User: The target is the ATP-dependent Clp protease adapter protein ClpS, from Micrococcaceae.

Target sequence: MSVLTSHDPTAPRAAGPAPGEAVPGGATDTAVLERPREDLALDRPWNVVVWNDPVNLMSYVAYVFRTHFGYSESRAHRLMLEVHERGRSVVATGTREKAELHVGAMHGYGLWATLEQAED

Starting binder: MSKEEKRKKFKKKFDKYSKLQDEARENGDDEKYYKAYMSLAEVFGEYFKDNNSKEDIKFVVKEIKKQSKAYLKKVGLIQ

Predicted complex (target, then binder):
Amino acid sequence: MSVLTSHDPTAPRAAGPAPGEAVPGGATDTAVLERPREDLALDRPWNVVVWNDPVNLMSYVAYVFRTHFGYSESRAHRLMLEVHERGRSVVATGTREKAELHVGAMHGYGLWATLEQAED
Amino acid sequence: MSKEEKRKKFKKKFDKYSKLQDEARENGDDEKYYKAYMSLAEVFGEYFKDNNSKEDIKFVVKEIKKQSKAYLKKVGLIQ
Repeated sequence: MSVLTSHDPTAPRAAGPAPGEAVPGGATDTAVLERPREDLALDRPWNVVVWNDPVNLMSYVAYVFRTHFGYSESRAHRLMLEVHERGRSVVATGTREKAELHVGAMHGYGLWATLEQAED
Repeated sequence: MSKEEKRKKFKKKFDKYSKLQDEARENGDDEKYYKAYMSLAEVFGEYFKDNNSKEDIKFVVKEIKKQSKAYLKKVGLIQ
């Protein structure tokens, strides 16, 4: 039976291995061993990070957090204070796709935001 | 109300409450600061209720950046 190493649909920004590339060390004759490592990396949460921009108004930043993420006034205010006082805050976490959508939305609201994968 | 009239109404309220917020921060008046903060949230919500296009967001962000730059210049943090 030929090795069925199908594409890895979860290899996002790096050029993924070509379909059919062998899975190292698989005693189970599946691509599970290689896929579990890449699947675990895909499953690790991604952080939505908003950075301090000295020309943005604190009440506007908190308004965006409250209305876009649905946070309470107190939570949105706390996150805004972290941005203002610490220069940045992780304002949301999630899958890569959801975090990318949130970063795009923050840019659409005129906020400085980046995406980073959570460590460990 | 036309778009221009809605924007003029927004700017009048925004300028008023952003000034009150700045004064409250300068005076250390936490109660007045929070009242202005809440009033600004209402000003944003009132405008965006019927005006939520990309152009509307750009207008609001432009007004915010103008006010923030003026404040930063006033307190000596930028030129």

Reply: Every structure and change in binding discussed here is a computer prediction, not a measurement.

User: What happens in the first step, with Phe48Leu and Lys69Gln in the binder?

Reply: The variant is predicted to bind worse, so the starting design remains the parent. Leu48 still rests against target Tyr63, but Gln69 only grazes target Val55, where lysine packs. A new contact between binder Val60 and target Tyr60 does not make up the difference. The cost could lie in the missing aromatic ring, the looser fit at Val55, or both.

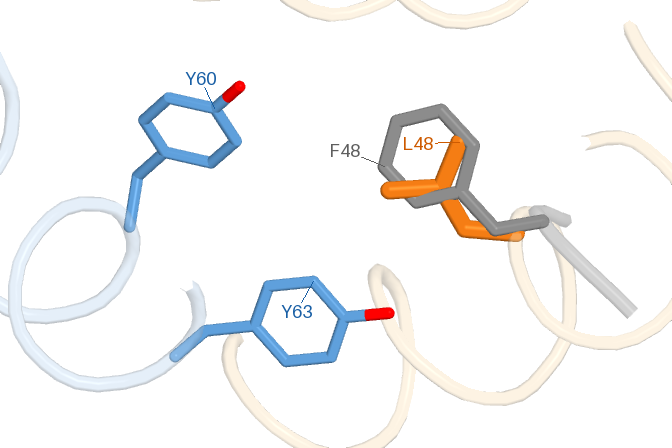
Phe48Leu beside target Tyr60 and Tyr63, with the old side chain gray, the new one orange and target residues blue. These views use one predicted model apiece and draw its polar contacts as dashes; the text counts only contacts that most of the models share.

User: What about Ile57Met with Ser68Lys?

Reply: This is expected to be a much weaker binder, with no reliable placement on the target. In the parent, Ile57 lies against target Tyr109, and Ser68 hydrogen-bonds to the backbone of target Val55. A long, charged lysine may fit poorly so near that backbone, though either mutation could be responsible.

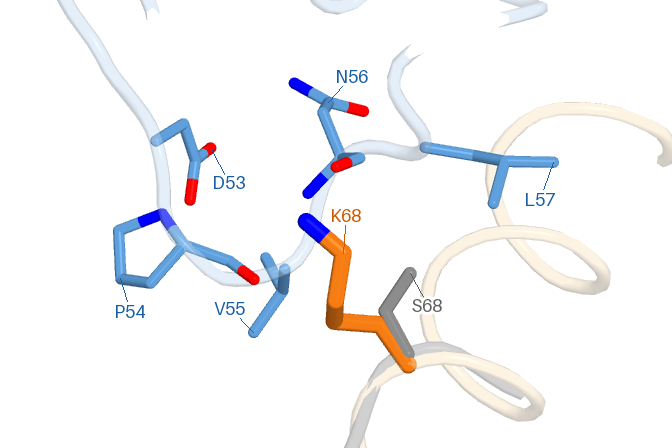
Ser68Lys overlaid on the parent's pose, near target Asp53 through Leu57.

User: And Phe44Met, Gly45Gln and Ile57Lys together?

Reply: Predicted binding is far worse, and no convincing complex emerges. The parent's Phe44 packs against target Ser59, Tyr60 and Tyr63, while its Gly45 just brushes Tyr63. Removing the ring, adding bulk next door and putting a charge by target Tyr109 could each disturb the fit.

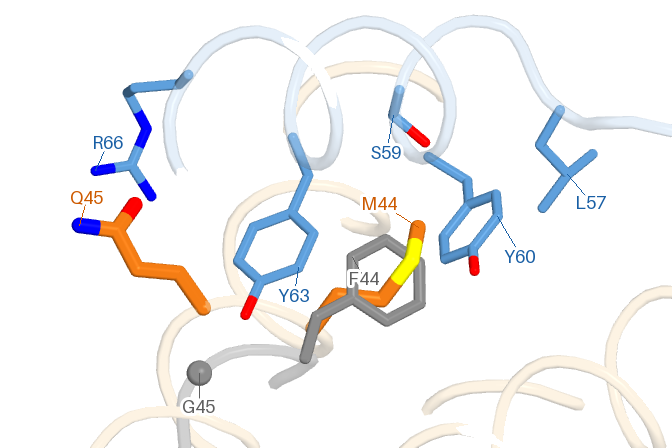
Phe44Met and Gly45Gln with target Ser59, Tyr60, Tyr63 and Arg66.

User: What does Arg25Leu do alone?

Reply: Predicted binding is about the same, and the parent is kept. Binder Arg25 touches target Met58, whereas leucine finds no lasting partner, which suggests that this contact contributes little.

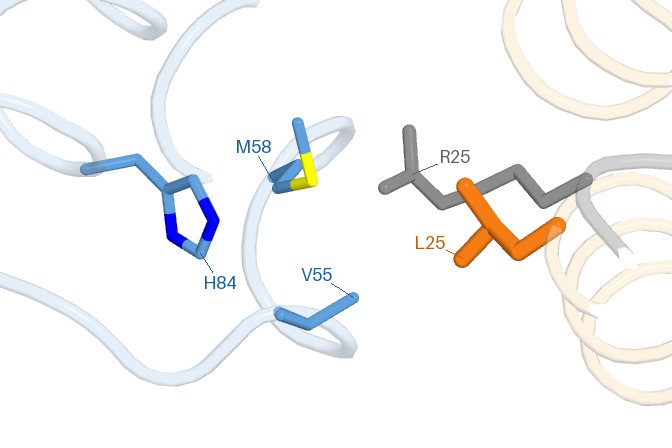
Arg25Leu with target Val55, Met58 and His84.

User: How do Tyr37Arg, Leu40Lys and Ile64Glu fare?

Reply: They are expected to make a far weaker binder, whose position is uncertain. In the parent, Tyr37 lies across target Ser59, Ala62 and His77, Leu40 meets Ser59, and Ile64 sits against target Asn56, Leu57 and Tyr60. All three binder positions become charged, and burying charge at these packing sites is probably costly.

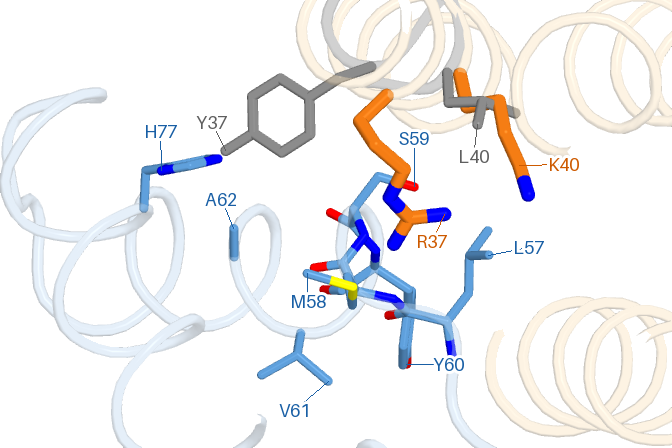
Tyr37Arg and Leu40Lys overlaid on the parent's pose, near target Ser59, Ala62 and His77.

User: What comes of Phe44Asn, Ile57Ser and Leu72Lys?

Reply: The design is predicted to bind much worse and has no dependable pose. Polar side chains replace the hydrophobic ones that meet the target's tyrosines and, in Leu72's case, target Pro54 and Val55. Lost nonpolar packing is a likely cause, though the three effects cannot be separated.

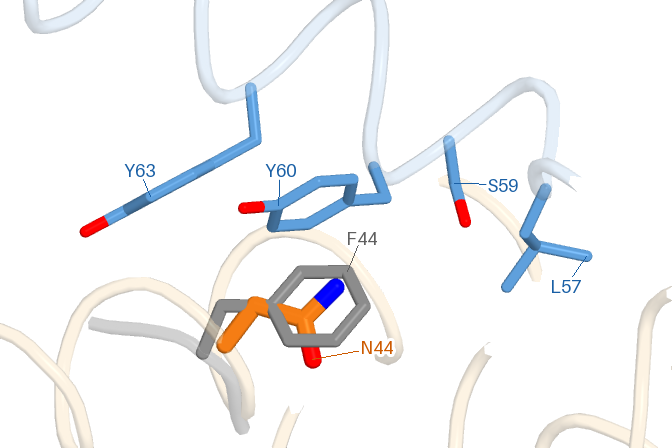
Phe44Asn overlaid on the parent's pose, with target Leu57, Ser59, Tyr60 and Tyr63.

User: And Leu40Ala, Ala41Tyr and Ile64Leu?

Reply: A much weaker binder is expected, with no clear docking arrangement. Alanine shortens the side chain that reaches target Ser59, and leucine reshapes the one against target Leu57 and Tyr60. Binder Ala41 only skims target Tyr63 and Arg66, but a tyrosine there might crowd them.

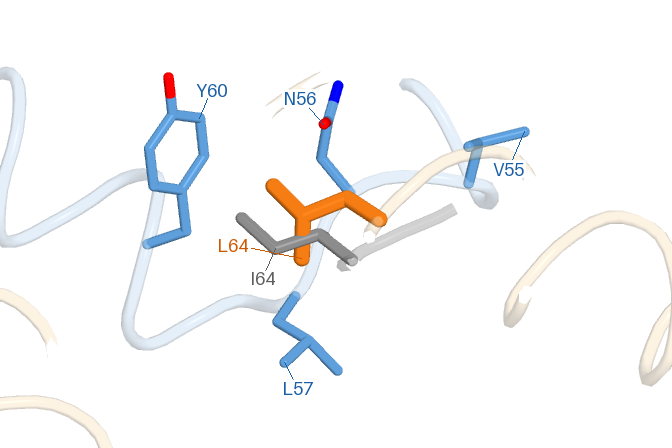
Ile64Leu among target Val55, Asn56, Leu57 and Tyr60.

User: What if Phe44Met is paired with Lys65Asp?

Reply: That pair is predicted to bind far worse, leaving the complex unresolved. Methionine lacks the flat ring that Phe44 presents to target Tyr60 and Tyr63. Aspartate reverses the charge of Lys65 and lacks its long hydrocarbon stem, which plausibly suits target Val55. Either loss could matter.

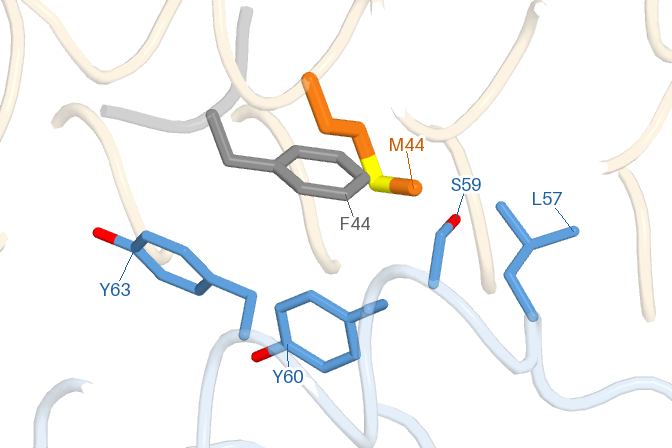
Phe44Met with target Leu57, Ser59, Tyr60 and Tyr63.

User: How about Tyr37Trp and Val61Ile?

Reply: The variant is expected to be a far weaker binder, and it cannot be placed with confidence. Both mutations enlarge side chains already in contact, Tyr37 with target Ser59, Ala62 and His77, and Val61 with target Tyr60. At least one site may have little spare room.

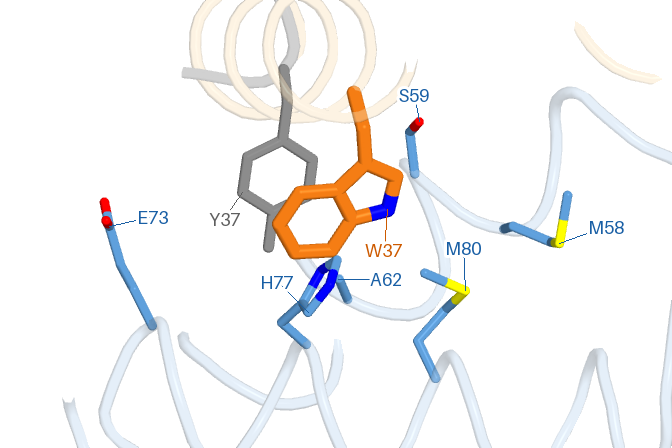
Tyr37Trp with target Ser59, Ala62, Glu73 and His77.

User: What does Ile57Asn do by itself?

Reply: It is predicted to make binding much worse, with no trustworthy pose. Asparagine is similar in size to isoleucine but polar, so hydrophobic packing against target Tyr109 appears important. Losing binder Ile57 may also contribute to the earlier results involving that position.

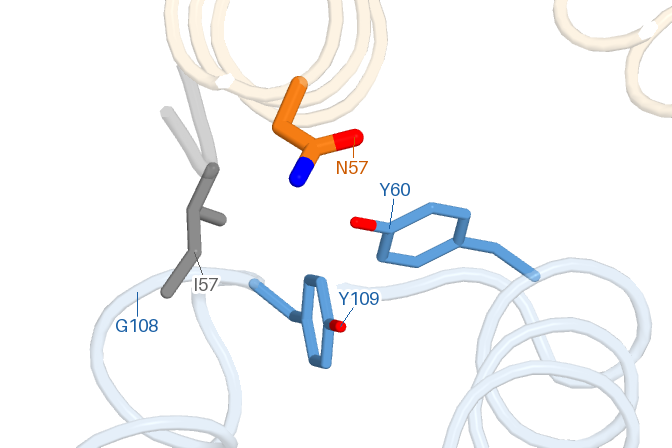
Ile57Asn beside target Tyr60, Gly108 and Tyr109.

User: And Phe14Leu by itself?

Reply: This design is predicted to bind better and becomes the parent. Binder Phe14 leans on target Leu57, while Leu14 makes no consistent target contact, so the contacts do not explain the gain.

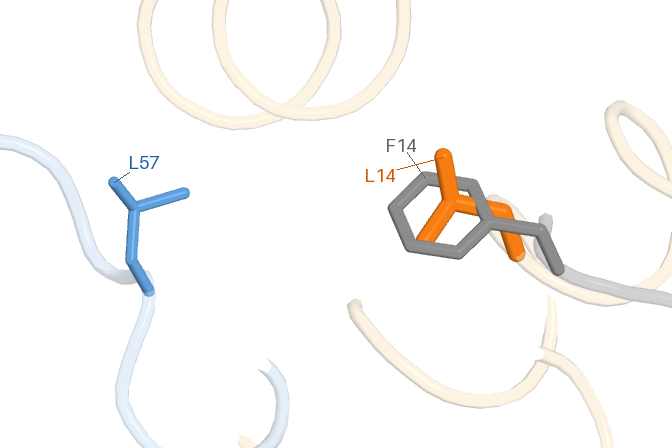
Phe14Leu near target Leu57.

User: What do Ala41Gly and Phe48Leu do to that parent?

Reply: They are expected to give a weaker binder and are dropped. Contacts change little: Gly41 grazes target Arg66 as well as Tyr63, and Leu48 still meets Tyr63. Both steps containing Phe48Leu lose ground, hinting that this tyrosine prefers an aromatic neighbor, although neither isolates the mutation.

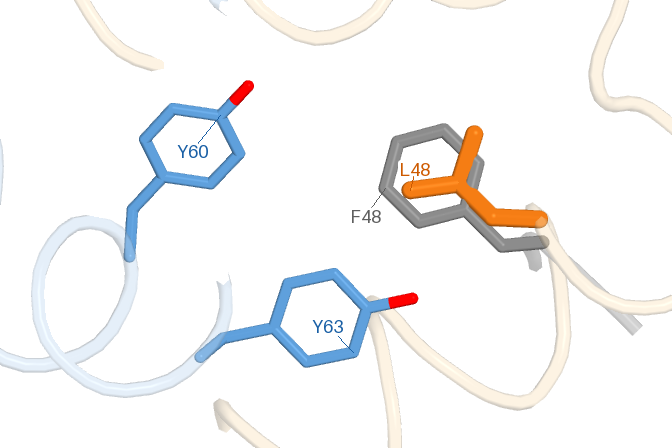
Phe48Leu with target Tyr60 and Tyr63.

User: What about Gln21Asp with Ile64Val?

Reply: The result is expected to be a stronger binder, and both mutations carry forward. Binder position 21 loses its hydrogen bond to target Ser59, while Val64 retains the packing against target Leu57 and Tyr60. The binder shifts, so that its Val61 moves from target Tyr60 to Tyr109 and its Lys65 hydrogen-bonds to the backbone of target Gly110. The smaller valine may permit this reseating, but so may releasing the bond to Ser59.

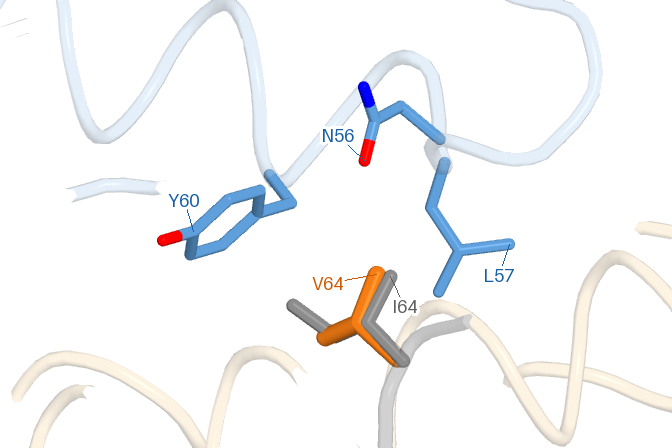
Ile64Val with target Asn56, Leu57 and Tyr60, the old binder overlaid on the new pose.

User: How does the step with Tyr34His, Tyr37Arg and Ser68Val turn out?

Reply: Binding is predicted to be far worse, with no settled pose. The parent's Tyr34 has no regular target partner, but its Tyr37 now hydrogen-bonds to target Glu73 in addition to packing. Arginine removes that ring and hydroxyl, and valine removes the Ser68 hydroxyl that bonds to target Val55. Tyr37Arg is a suspect, having also appeared in an earlier large drop.

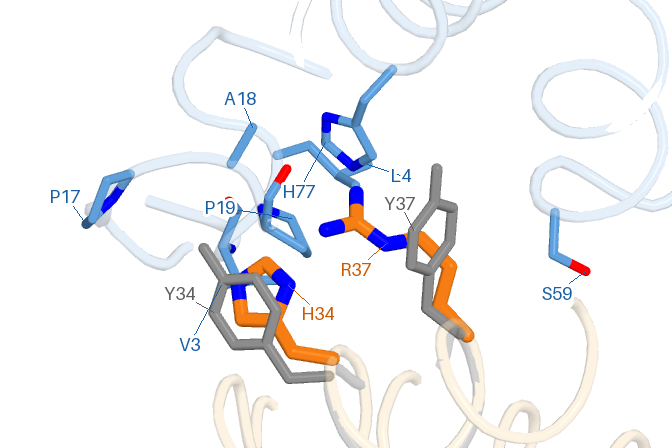
Tyr37Arg and Tyr34His overlaid on the parent's pose, with target residues including Ser59 and His77.

User: And Ser68Val with Arg25Val?

Reply: The variant is predicted to bind about as well as the parent, which stays. Val68 gives up the backbone hydrogen bond but packs against target Met1, Val3, Val55, Asn56 and Leu57. Binder Val25, Asp21 and Asp22 also pick up the target's N-terminus, while Val64 loses target Leu57 and Leu72 loses target Pro54. These gains and losses may cancel. Ser68 is thus replaceable in this setting, which points toward the tyrosine mutations in the previous step.

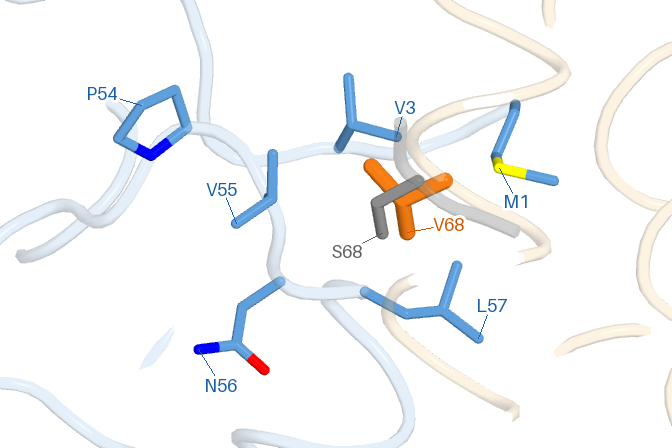
Ser68Val with target Met1, Val3 and Pro54 through Leu57.

User: What happens with Asp30Trp, Met38Ser and Ser68Met?

Reply: A far weaker binder is expected. Binder positions 30 and 38 have no stable target contact before or after. Met68 trades the hydrogen bond for packing along target Val55, Asn56 and Leu57, and binder Tyr33 gains contact with target His77. Methionine may be too long for this loop, but the contacts alone do not account for so large a drop.

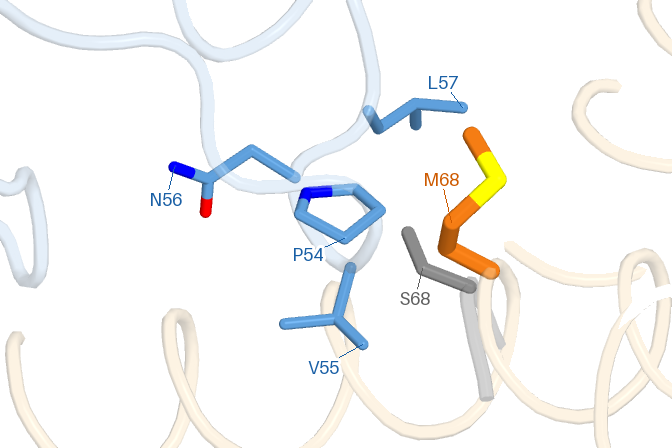
Ser68Met beside target Pro54, Val55, Asn56 and Leu57.

User: How about Ile57Ser and Leu72Ile?

Reply: This pair is predicted to bind much worse. Ile72 keeps leucine's contacts with target Pro54 and Val55, whereas Ser57 lets go of target Tyr109, and the binder shifts. Given the result for Ile57Asn, serine is the likelier cause.

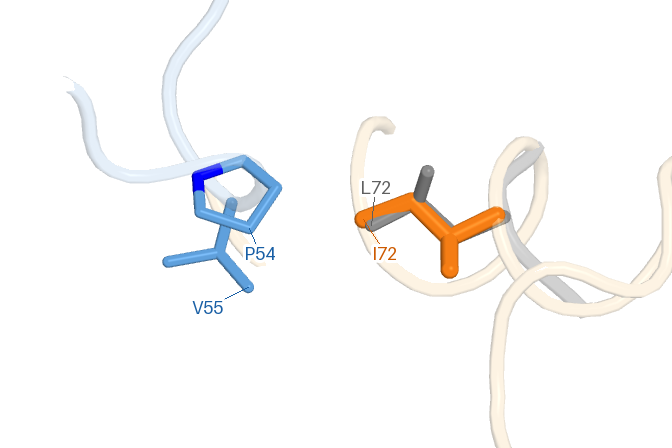
Leu72Ile with target Pro54 and Val55.

User: What do Arg25Glu, Tyr34Leu and Val61Phe do?

Reply: They are expected to yield a much weaker binder, without a credible pose. Of the three parent residues, only Val61 consistently touches the target, at Tyr109 and Gly110. A phenyl ring may not fit there, in line with the step containing Val61Ile, though neither enlargement is tested alone.

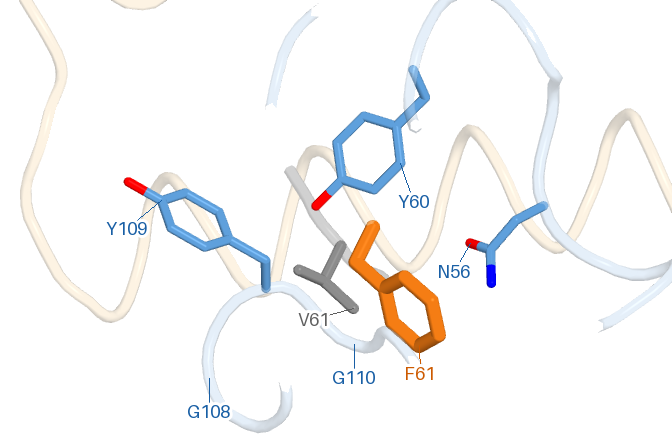
Val61Phe among target Tyr60, Gly108, Tyr109 and Gly110.

User: And Ser18Thr, Lys54Pro and Lys69Arg?

Reply: The design is predicted to bind better, and all three are kept. As before, binder position 18 only brushes target Leu57, position 54 has no persistent contact, and position 69 rests on target Val55. With these contacts unchanged, the source of the gain is unclear.

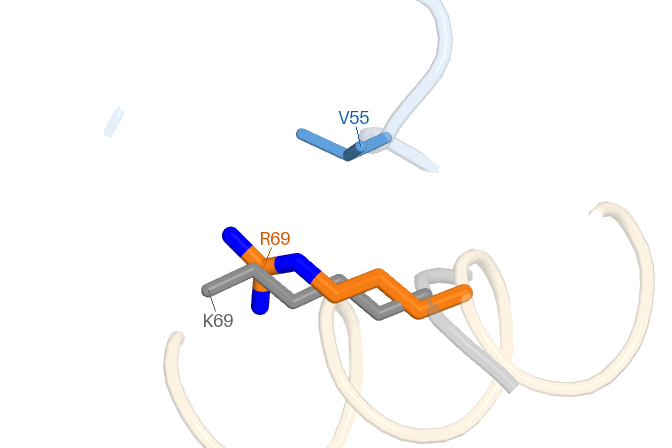
Lys69Arg beside target Val55.

User: Which design is best overall, and what does this target want from a binder?

Reply: The best carries Phe14Leu, Ser18Thr, Gln21Asp, Lys54Pro, Ile64Val and Lys69Arg. It is expected to be a far stronger binder than the starting design, and its interface is modelled with confidence.

Final binder: MSKEEKRKKFKKKLDKYTKLDDEARENGDDEKYYKAYMSLAEVFGEYFKDNNSPEDIKFVVKEVKKQSRAYLKKVGLIQ

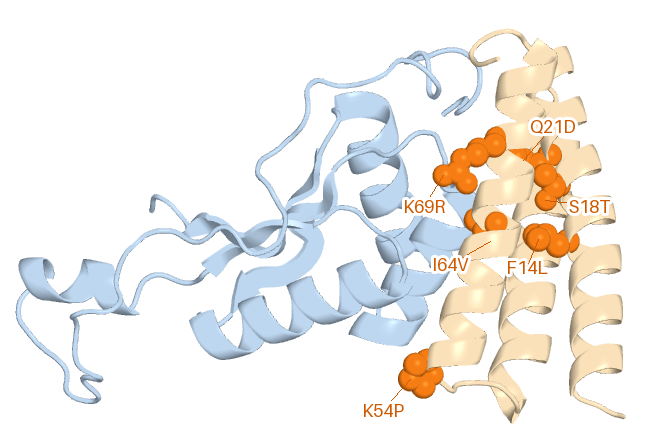
The whole final complex, with the target pale blue, the binder pale orange and side chains that differ from the start as orange spheres.

The predictions favor aromatic side chains along the binder's second helix. Phe44 meets target Tyr60 and Tyr63, Phe48 meets Tyr63, and binder Tyr37 and Tyr33 combine packing with hydrogen bonds to target Glu73 and His77, respectively. Binder Leu40 adds packing against target Ser59.

On the third helix, they favor compact hydrophobic residues: Ile57, which has the clearest evidence, against target Tyr109, and Val60, Val61 and Val64 over the surface formed by target Leu57, Tyr60, Tyr109 and Gly110. Binder Ser68 hydrogen-bonds to the target backbone at Val55 and Leu57, and Lys65 does so at Gly110. The hydrocarbon portions of binder Lys65, Arg69 and Leu72 cover target Pro54 and Val55.

The predictions disfavor polar replacements for binder Ile57. With less certainty, because the mutations come in groups, they also disfavor replacing Tyr37, Phe44 or Phe48, enlarging Val61, putting a charge at position 40 or 64, and placing a long side chain at 68. The predicted gains all leave the second helix's aromatic residues and Ile57 intact, changing the periphery or slightly trimming position 64.